# Fitting a minibinder to a carbohydrate-binding domain

A surface that mixes charged and aromatic side chains poses a double problem: a binder must cover the nonpolar patches without leaving nearby charges buried and unpaired. The target here was such a surface, on a carbohydrate-binding domain-containing protein from Anaerolineales, and the binder was a 70-residue minibinder. All structures and binding outcomes below came from computation, not measurement.

Target sequence: MSASTHDYTVPQVPQRWSADVNEDWHHIPPLSPFVLIDNNHPPFYQTVTRLCYDDKALYVHFECDDPDIWATMTERDEPIYDEEVAEIFLAPGEGDPTHYFEFEINPNGVLFDAKIVNMGLGHDQIEVHHEWDCPGIQWQAERNDEAQYWVATLIIPWAALVPDGPIPEIWRANFTRIERPRGQEPEFSCWSPTLSASFHEPSQFGILRFSF

Starting binder: EVVIDVEEEDDRGRRIRIVIKKEGDNIYRAIIYRYDEDEGEFYPYSPFFITDDLDNESLLAKARLGTIIR

A model of the two together, with the target as the first chain:
Amino acid sequence: MSASTHDYTVPQVPQRWSADVNEDWHHIPPLSPFVLIDNNHPPFYQTVTRLCYDDKALYVHFECDDPDIWATMTERDEPIYDEEVAEIFLAPGEGDPTHYFEFEINPNGVLFDAKIVNMGLGHDQIEVHHEWDCPGIQWQAERNDEAQYWVATLIIPWAALVPDGPIPEIWRANFTRIERPRGQEPEFSCWSPTLSASFHEPSQFGILRFSF
Amino acid sequence: EVVIDVEEEDDRGRRIRIVIKKEGDNIYRAIIYRYDEDEGEFYPYSPFFITDDLDNESLLAKARLGTIIR
Repeated sequence: MSASTHDYTVPQVPQRWSADVNEDWHHIPPLSPFVLIDNNHPPFYQTVTRLCYDDKALYVHFECDDPDIWATMTERDEPIYDEEVAEIFLAPGEGDPTHYFEFEINPNGVLFDAKIVNMGLGHDQIEVHHEWDCPGIQWQAERNDEAQYWVATLIIPWAALVPDGPIPEIWRANFTRIERPRGQEPEFSCWSPTLSASFHEPSQFGILRFSF
Repeated sequence: EVVIDVEEEDDRGRRIRIVIKKEGDNIYRAIIYRYDEDEGEFYPYSPFFITDDLDNESLLAKARLGTIIR
């Protein structure tokens, strides 16, 4: 299993990185396997997540086992977390964040992006600013229903996350998956388990390390 | 085994059902269901474990966290 503190040093990629969904990712070491949101047990439906970066952007790739791929939502910032989704939580700096970014992508390539304010005062006090559209973000998803998986790639510009630079070398982050096979209980899994019903537990976010 | 099975509305007026089962000493499984108006039935929305020695009021309070955004 993963290290006890969910800590990952993100590999840097060359300037010509294309981020092709299937071609360029096989050489990138994945994050430790996801575990169920509320404990350290492995999920039945695995998610393999890979990260890399260059001077311009953070690159994220999800490969999601999914025996029943489905999505009905079609518009950016619809509540795709009510369906099947892969998610990213990011905050610059090493402290437990009160302000962070959330990105979600579904099997049909619908994006949800938001700024979050979470002062630790209860989940009903969390502010979700989904009117924010991440400048310059690129994303795509591809699905293979016969092979029972889907993949997604997000390219998140550093300038969108830290417009006033410099980019910190340490970030707090989590990567999560909601799988909702129809007629069955959903499965919530995380790189770093939040130990609650919610992914919005910034004290449980893992650590990403960069060498700029 | 089932220690809580209640229907209520969430803070957005949606019909929900909260079911909590005891699965062992201080181990509970909570599932929030939402009502599907088109199918006329509840479907599971937010499952999780509670691994605490809690009374039913506290169990229900923890389970209600699953009715808020993910």

Each variant was compared with the parent sequence, meaning the best design up to that point. Edited positions always belong to the binder.

## The strands facing Asp82 and Asn39

The first variant changed arginine 34 to alanine and tyrosine 45 to glycine, and was predicted to be far worse than the parent sequence. In the parent, Arg34 on strand 3 formed a salt bridge with target Asp82. Tyr45 on strand 4 hydrogen-bonded to the same carboxylate, lay against target Arg180 and bonded to it through the backbone. Neither small replacement could supply those side-chain interactions, and no reliable bound structure emerged.

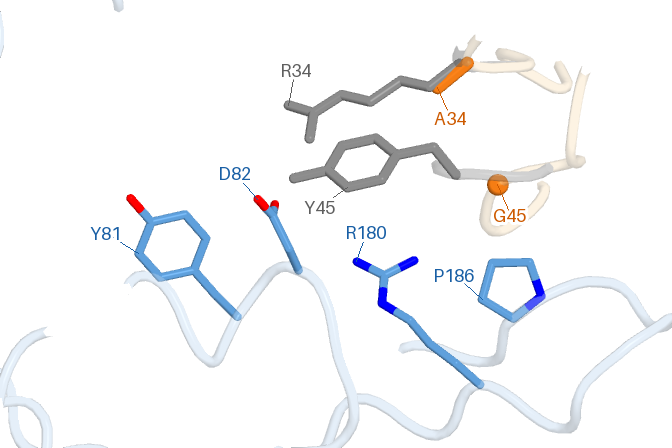
Tyrosine 45 to glycine and arginine 34 to alanine, overlaid on the parent's pose near target Asp82 and Arg180, with old side chains gray, new ones orange and target residues blue. Throughout, dashed lines are the polar contacts of just the one model drawn; only those that persist from model to model count as bonds in the text.

With tyrosine 45 to arginine and proline 47 to phenylalanine, the modelled complex was much weaker. Binder Pro47 had rested on target Pro186 and Phe188. Arginine at 45 might have been repelled by target Arg180, or phenylalanine might have been too bulky, but the docking was too uncertain to tell.

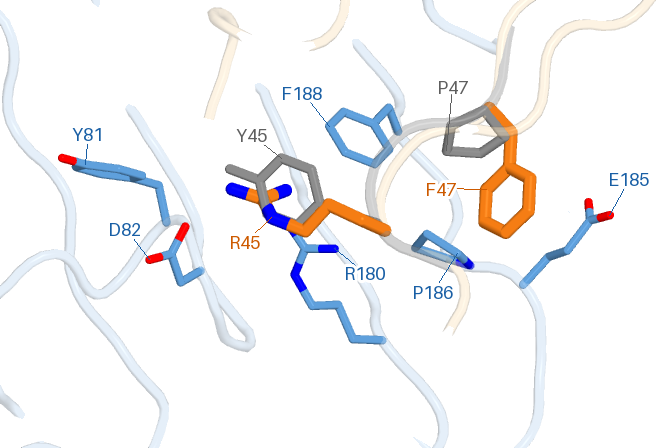
Tyrosine 45 to arginine and proline 47 to phenylalanine, overlaid on the parent's pose near target Asp82, Arg180, Pro186 and Phe188.

The threonine 51 to tyrosine variant was predicted to bind far more avidly, and became the parent sequence. Threonine had made no consistent contact from strand 4, whereas the larger ring reached target Asn39. Binder Arg12 and Arg14 also gained salt bridges to target Asp82, so the benefit may have extended beyond local packing.

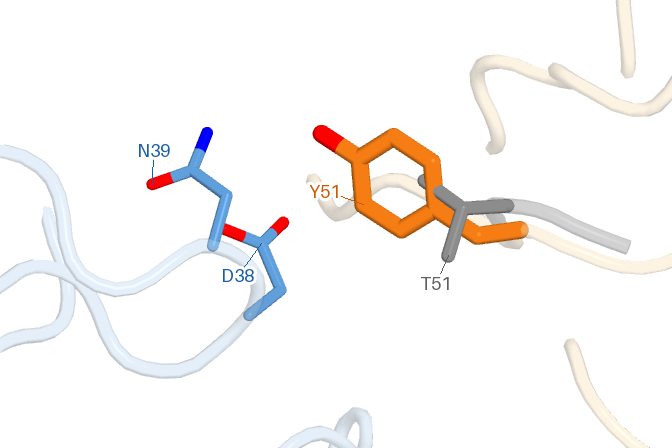
Threonine 51 to tyrosine beside target Asp38 and Asn39.

## The helix and tail near His123 and Tyr81

Isoleucine 31 to valine with leucine 65 to isoleucine favored complex formation in the prediction, and both were kept. Position 31 only grazed target Glu185 with either residue. On the helix, Leu65 had touched target His123, while the branched isoleucine also reached Ala197 and Ser198. In the binder's tail, Ile69 took over from Arg70 against target Tyr81. The broader packing was a plausible cause, although neither edit was tested alone.

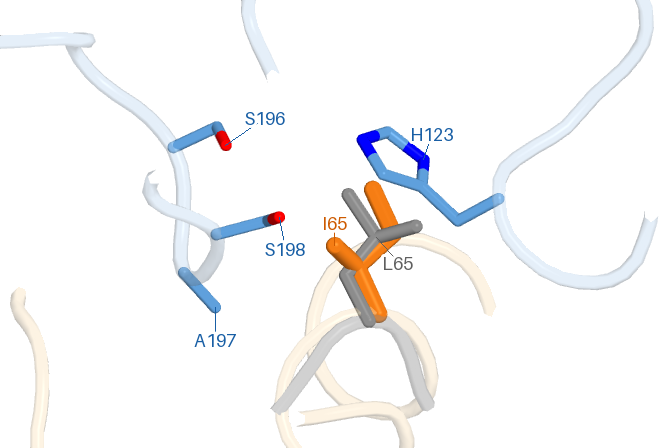
Leucine 65 to isoleucine beside target His123, Ala197 and Ser198.

Once arginine 12 became leucine and arginine 70 became glutamate, the binder was expected to grip about as tightly as before, so the parent stood. The salt bridges from binder loop positions 12 and 14 to target Asp82 disappeared. Glu70 retained the contact with target Val128 and the backbone bond to His200, and added a hydrogen bond to Tyr81. Either those salt bridges mattered little or the gains offset them.

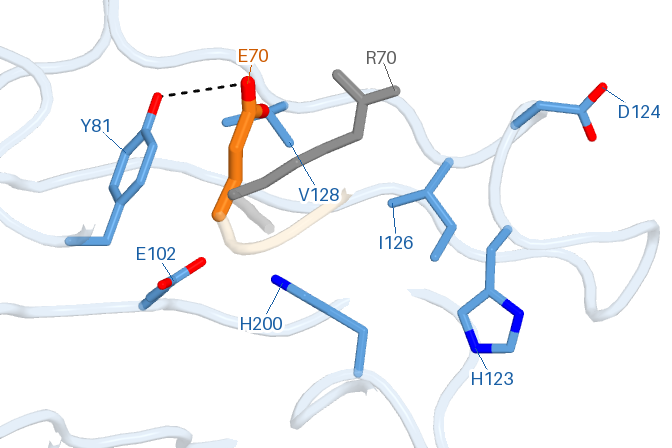
Arginine 70 to glutamate among target Tyr81, Val128 and His200.

## The Asp38 edge and the Phe188 patch

For phenylalanine 49 to asparagine with isoleucine 69 to methionine, the predicted outcome was a gain of affinity, and both edits were carried forward. Phe49 had lain against target Asp38 and bonded to it through the backbone. Asparagine preserved this and added a side-chain hydrogen bond, as suits an amide beside a carboxylate. Met69 covered target Tyr81 and Phe188 as isoleucine had, and binder Arg70 gained packing against target His200.

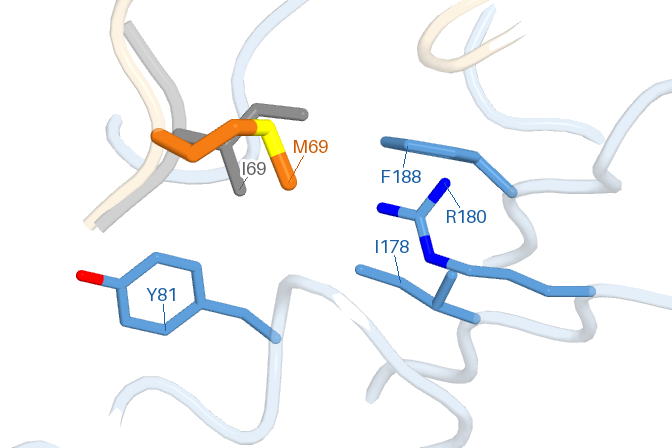
Isoleucine 69 to methionine beside target Tyr81 and Phe188.

Tyrosine 45 to glutamate with phenylalanine 48 to threonine gave a far worse prediction than the parent sequence. Binder Phe48 had spread across target Asp38, Leu195, Ser196 and Ala197, which threonine was probably too small to do. Glutamate at 45 would also have put a negative charge near target Asp82. No dependable binding mode was found, so both explanations remained inferences.

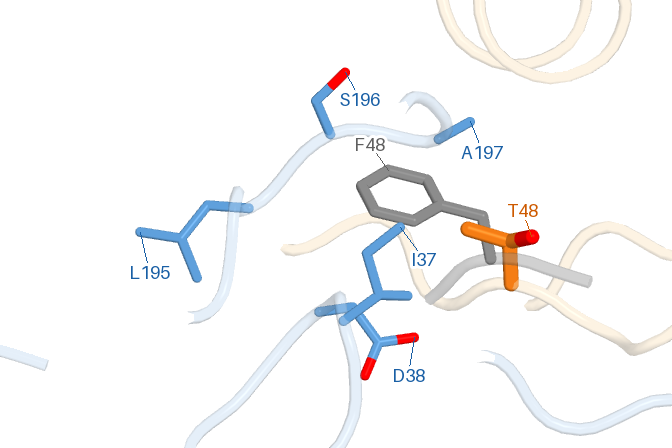
Phenylalanine 48 to threonine, overlaid on the parent's pose near target Asp38, Leu195, Ser196 and Ala197.

When methionine 69 alone was returned to isoleucine, the computed complex was about as tight as the parent's. Both side chains lay against target Tyr81 and Phe188. Methionine stayed, but the comparison pointed to binder Asn49 as the source of the earlier gain.

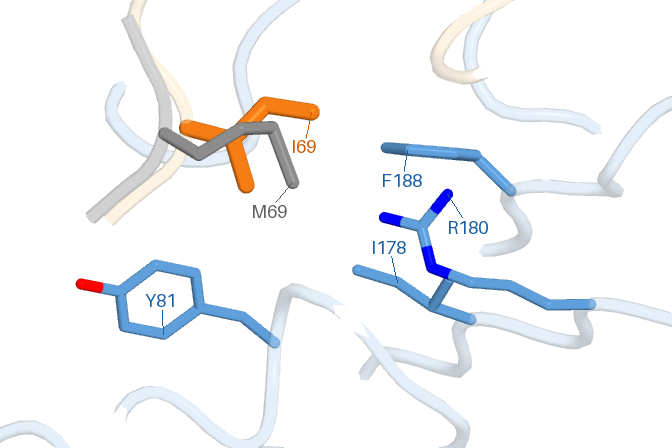
Methionine 69 to isoleucine beside target Tyr81 and Phe188.

## The nonpolar face of the binder's C terminus

The variant with isoleucine 65 to valine and isoleucine 68 to leucine was predicted to bind about as well as the parent, and was not adopted. Val65 still met target His123, Ala197 and Ser198, and Leu68 still met target His123 and Asp124. These similar aliphatic side chains appeared interchangeable, although binder Arg70 lost its packing on target His200.

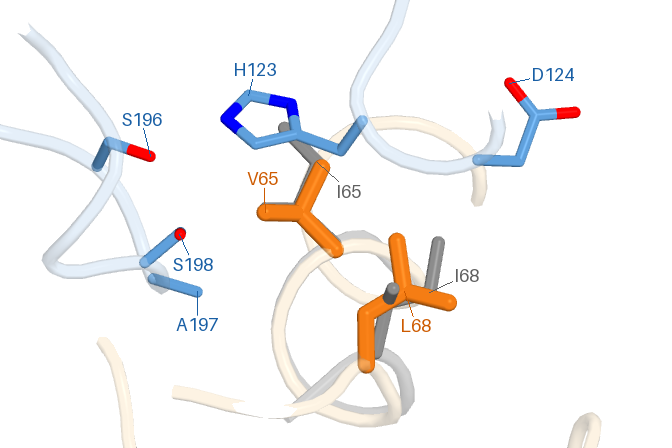
Isoleucine 65 to valine and isoleucine 68 to leucine near target His123, Asp124, Ala197 and Ser198.

Arginine 29 to isoleucine with methionine 69 to glutamine strongly disfavored complex formation in the model. Strand 3 lost the salt bridge from Arg29 to target Glu185. Gln69 stayed on target Phe188 and bonded to the Ala197 backbone, but left Tyr81. The lost charge pair, the polar amide on an aromatic patch, or both could have been responsible.

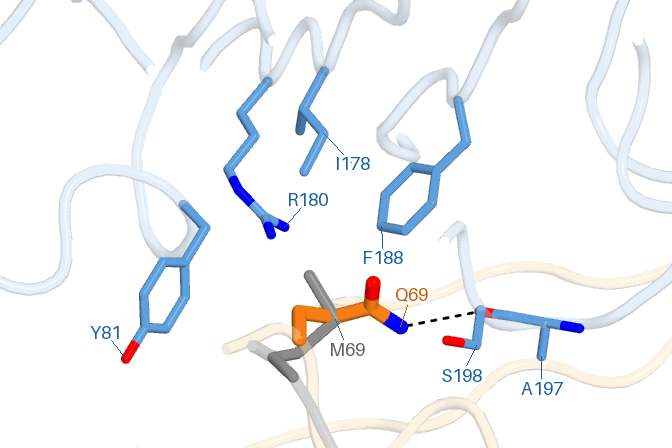
Methionine 69 to glutamine near target Tyr81, Phe188 and Ala197.

After proline 47 to valine and arginine 70 to isoleucine, the binder was expected to grip more tightly, and this became the parent sequence. Val47 lay on target Glu185 and Pro186, leaving Phe188 to binder Ser46. Ile70 kept the Val128 contact and the His200 backbone bond, and added target Tyr81 and Phe112, rings well suited to a nonpolar side chain. Binder Met69 shifted from target Tyr81 toward Phe199, while binder Ile68 left target His123 and Asp124. The gain could not be assigned to either edit alone.

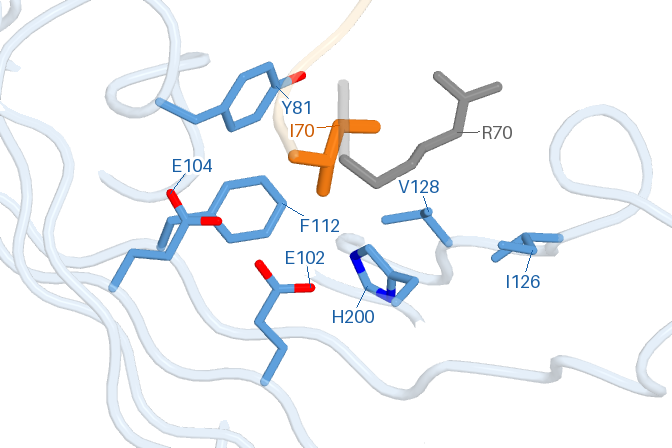
Arginine 70 to isoleucine among target Tyr81, Phe112, Val128 and His200.

## The Leu195 to Phe199 loop

For valine 31 to isoleucine with phenylalanine 48 to tyrosine, the prediction was essentially no change in affinity, and neither was kept. Position 31 remained at the fringe of target Glu185. Tyr48 preserved the ring's packing, reached target Ile37 and hydrogen-bonded to the backbone of Leu195 and Ser196, while binder Tyr51 lost its packing on target Asn39. The new bonds may merely have replaced bonds to water.

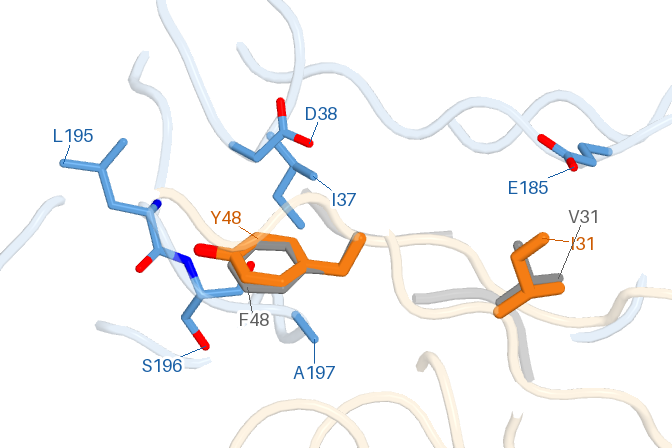
Phenylalanine 48 to tyrosine and valine 31 to isoleucine, with target Ile37, Glu185, Leu195 and Ser196.

Phenylalanine 48 to glutamine with isoleucine 65 to histidine was computed to be far worse than the parent. Of the target residues that the ring had covered, Gln48 touched only Ala197. His65 gave up target Ala197 and Ser198 and merely brushed His123, and binder Tyr51 slipped off target Asp38. The polar replacements apparently stripped packing from both sides of the loop.

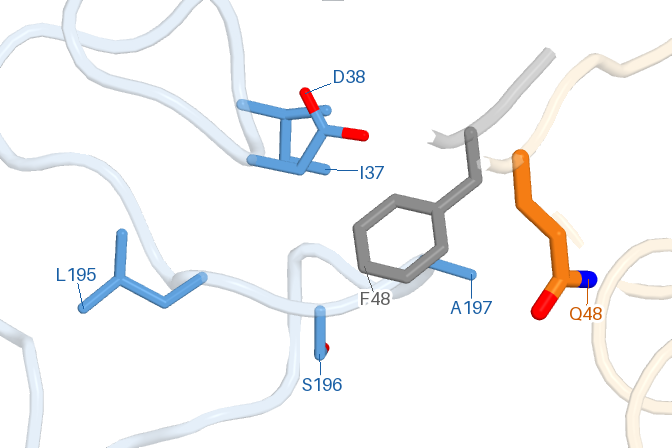
Phenylalanine 48 to glutamine near target Asp38, Leu195, Ser196 and Ala197.

With methionine 69 to valine, the modelled complex held about as tightly as the parent's, so methionine remained. Valine kept target Phe188 and Phe199 but lost Ala197, and binder Ile70 left target Val128. Nonpolar character seemed to matter more here than length.

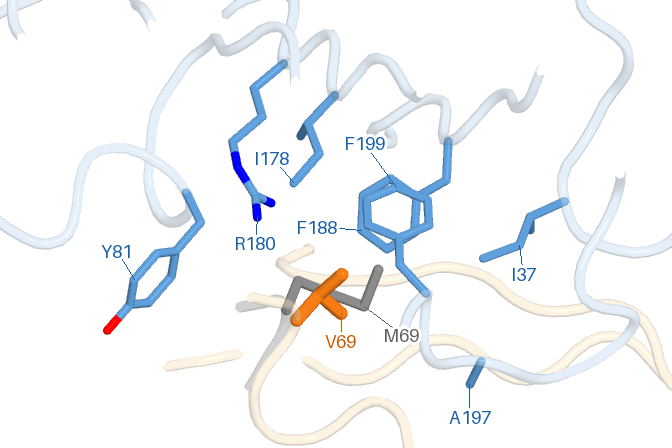
Methionine 69 to valine near target Phe188, Ala197 and Phe199.

The variant with phenylalanine 48 to asparagine and methionine 69 to arginine was predicted to bind less avidly. Asn48 retained only target Ala197. Arg69 lay on target Tyr81 and Phe188 and bonded to the Ala197 backbone, but brought its positive charge close to Arg180. Binder Ile70 also lost target Tyr81 and the backbone bond to His200. Lost packing and repulsion probably outweighed the new contacts, which included binder Ile68 returning to target His123 and Asp124.

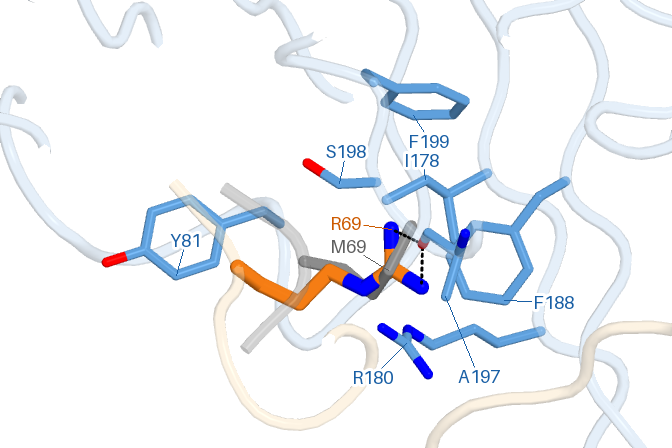
Methionine 69 to arginine near target Tyr81, Arg180, Phe188 and Ala197.

## The Glu185 and Pro186 rim

Arginine 29 to histidine with valine 47 to isoleucine left predicted complex formation about unchanged, and the parent was retained. His29 replaced the salt bridge to target Glu185 with a hydrogen bond and packing, suggesting that a polar partner could suffice. Ile47 met target Glu185 and Pro186 as valine had, while binder Tyr51 lost contact with target Asp38.

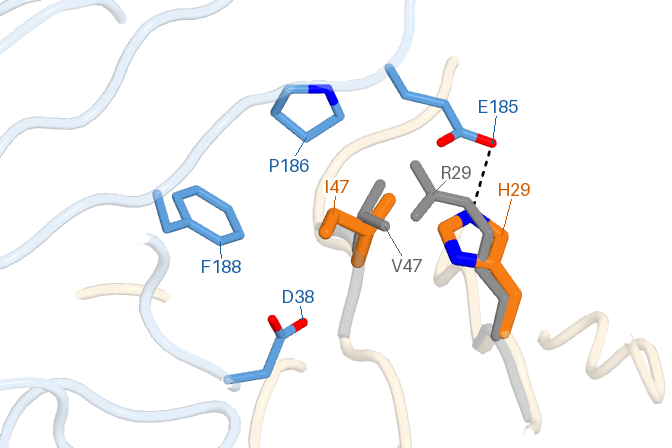
Valine 47 to isoleucine and arginine 29 to histidine beside target Glu185 and Pro186.

## What the target asks of a binder

The best design carried Val31, Val47, Asn49, Tyr51, Ile65, Met69 and Ile70. It was predicted to bind far better than the starting binder, with a confidently modelled interface.

Final binder: EVVIDVEEEDDRGRRIRIVIKKEGDNIYRAVIYRYDEDEGEFYPYSVFNIYDDLDNESLLAKARIGTIMI

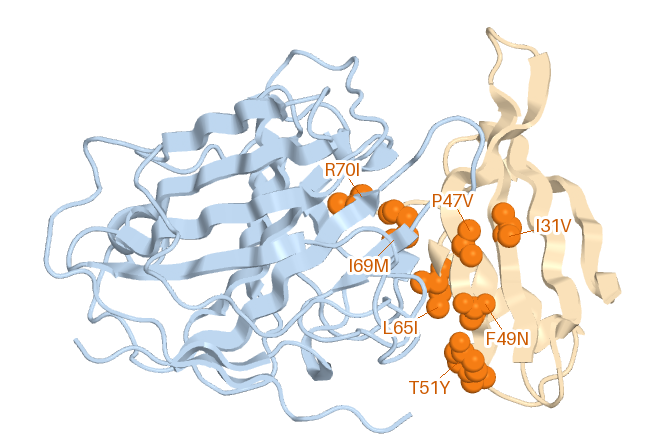
The final complex, with the target pale blue, the binder pale orange and side chains that differ from the start as orange spheres.

On binder strand 4, the predictions favored Tyr45 against target Asp82 and Arg180, valine or isoleucine at 47 against target Pro186, and an aromatic ring at 48 across target Leu195 to Ala197. They also favored the Asn49 amide at target Asp38 and Tyr51 reaching target Asn39. On strand 3, arginine or histidine at 29 suited target Glu185, and Arg34 paired with target Asp82.

Toward the C terminus, they favored aliphatic side chains: isoleucine or valine at 65 by target His123, methionine, isoleucine or valine at 69 on target Phe188, and isoleucine at 70 among target Tyr81, Phe112 and Val128.

The predictions argued against replacing Tyr45 with glycine or a charged residue, exchanging the ring at 48 for a polar nonaromatic side chain, putting histidine at 65 or glutamine or arginine at 69, and removing the polar groups at 29 and 34. Each warning came from paired edits, so the individual costs remained uncertain.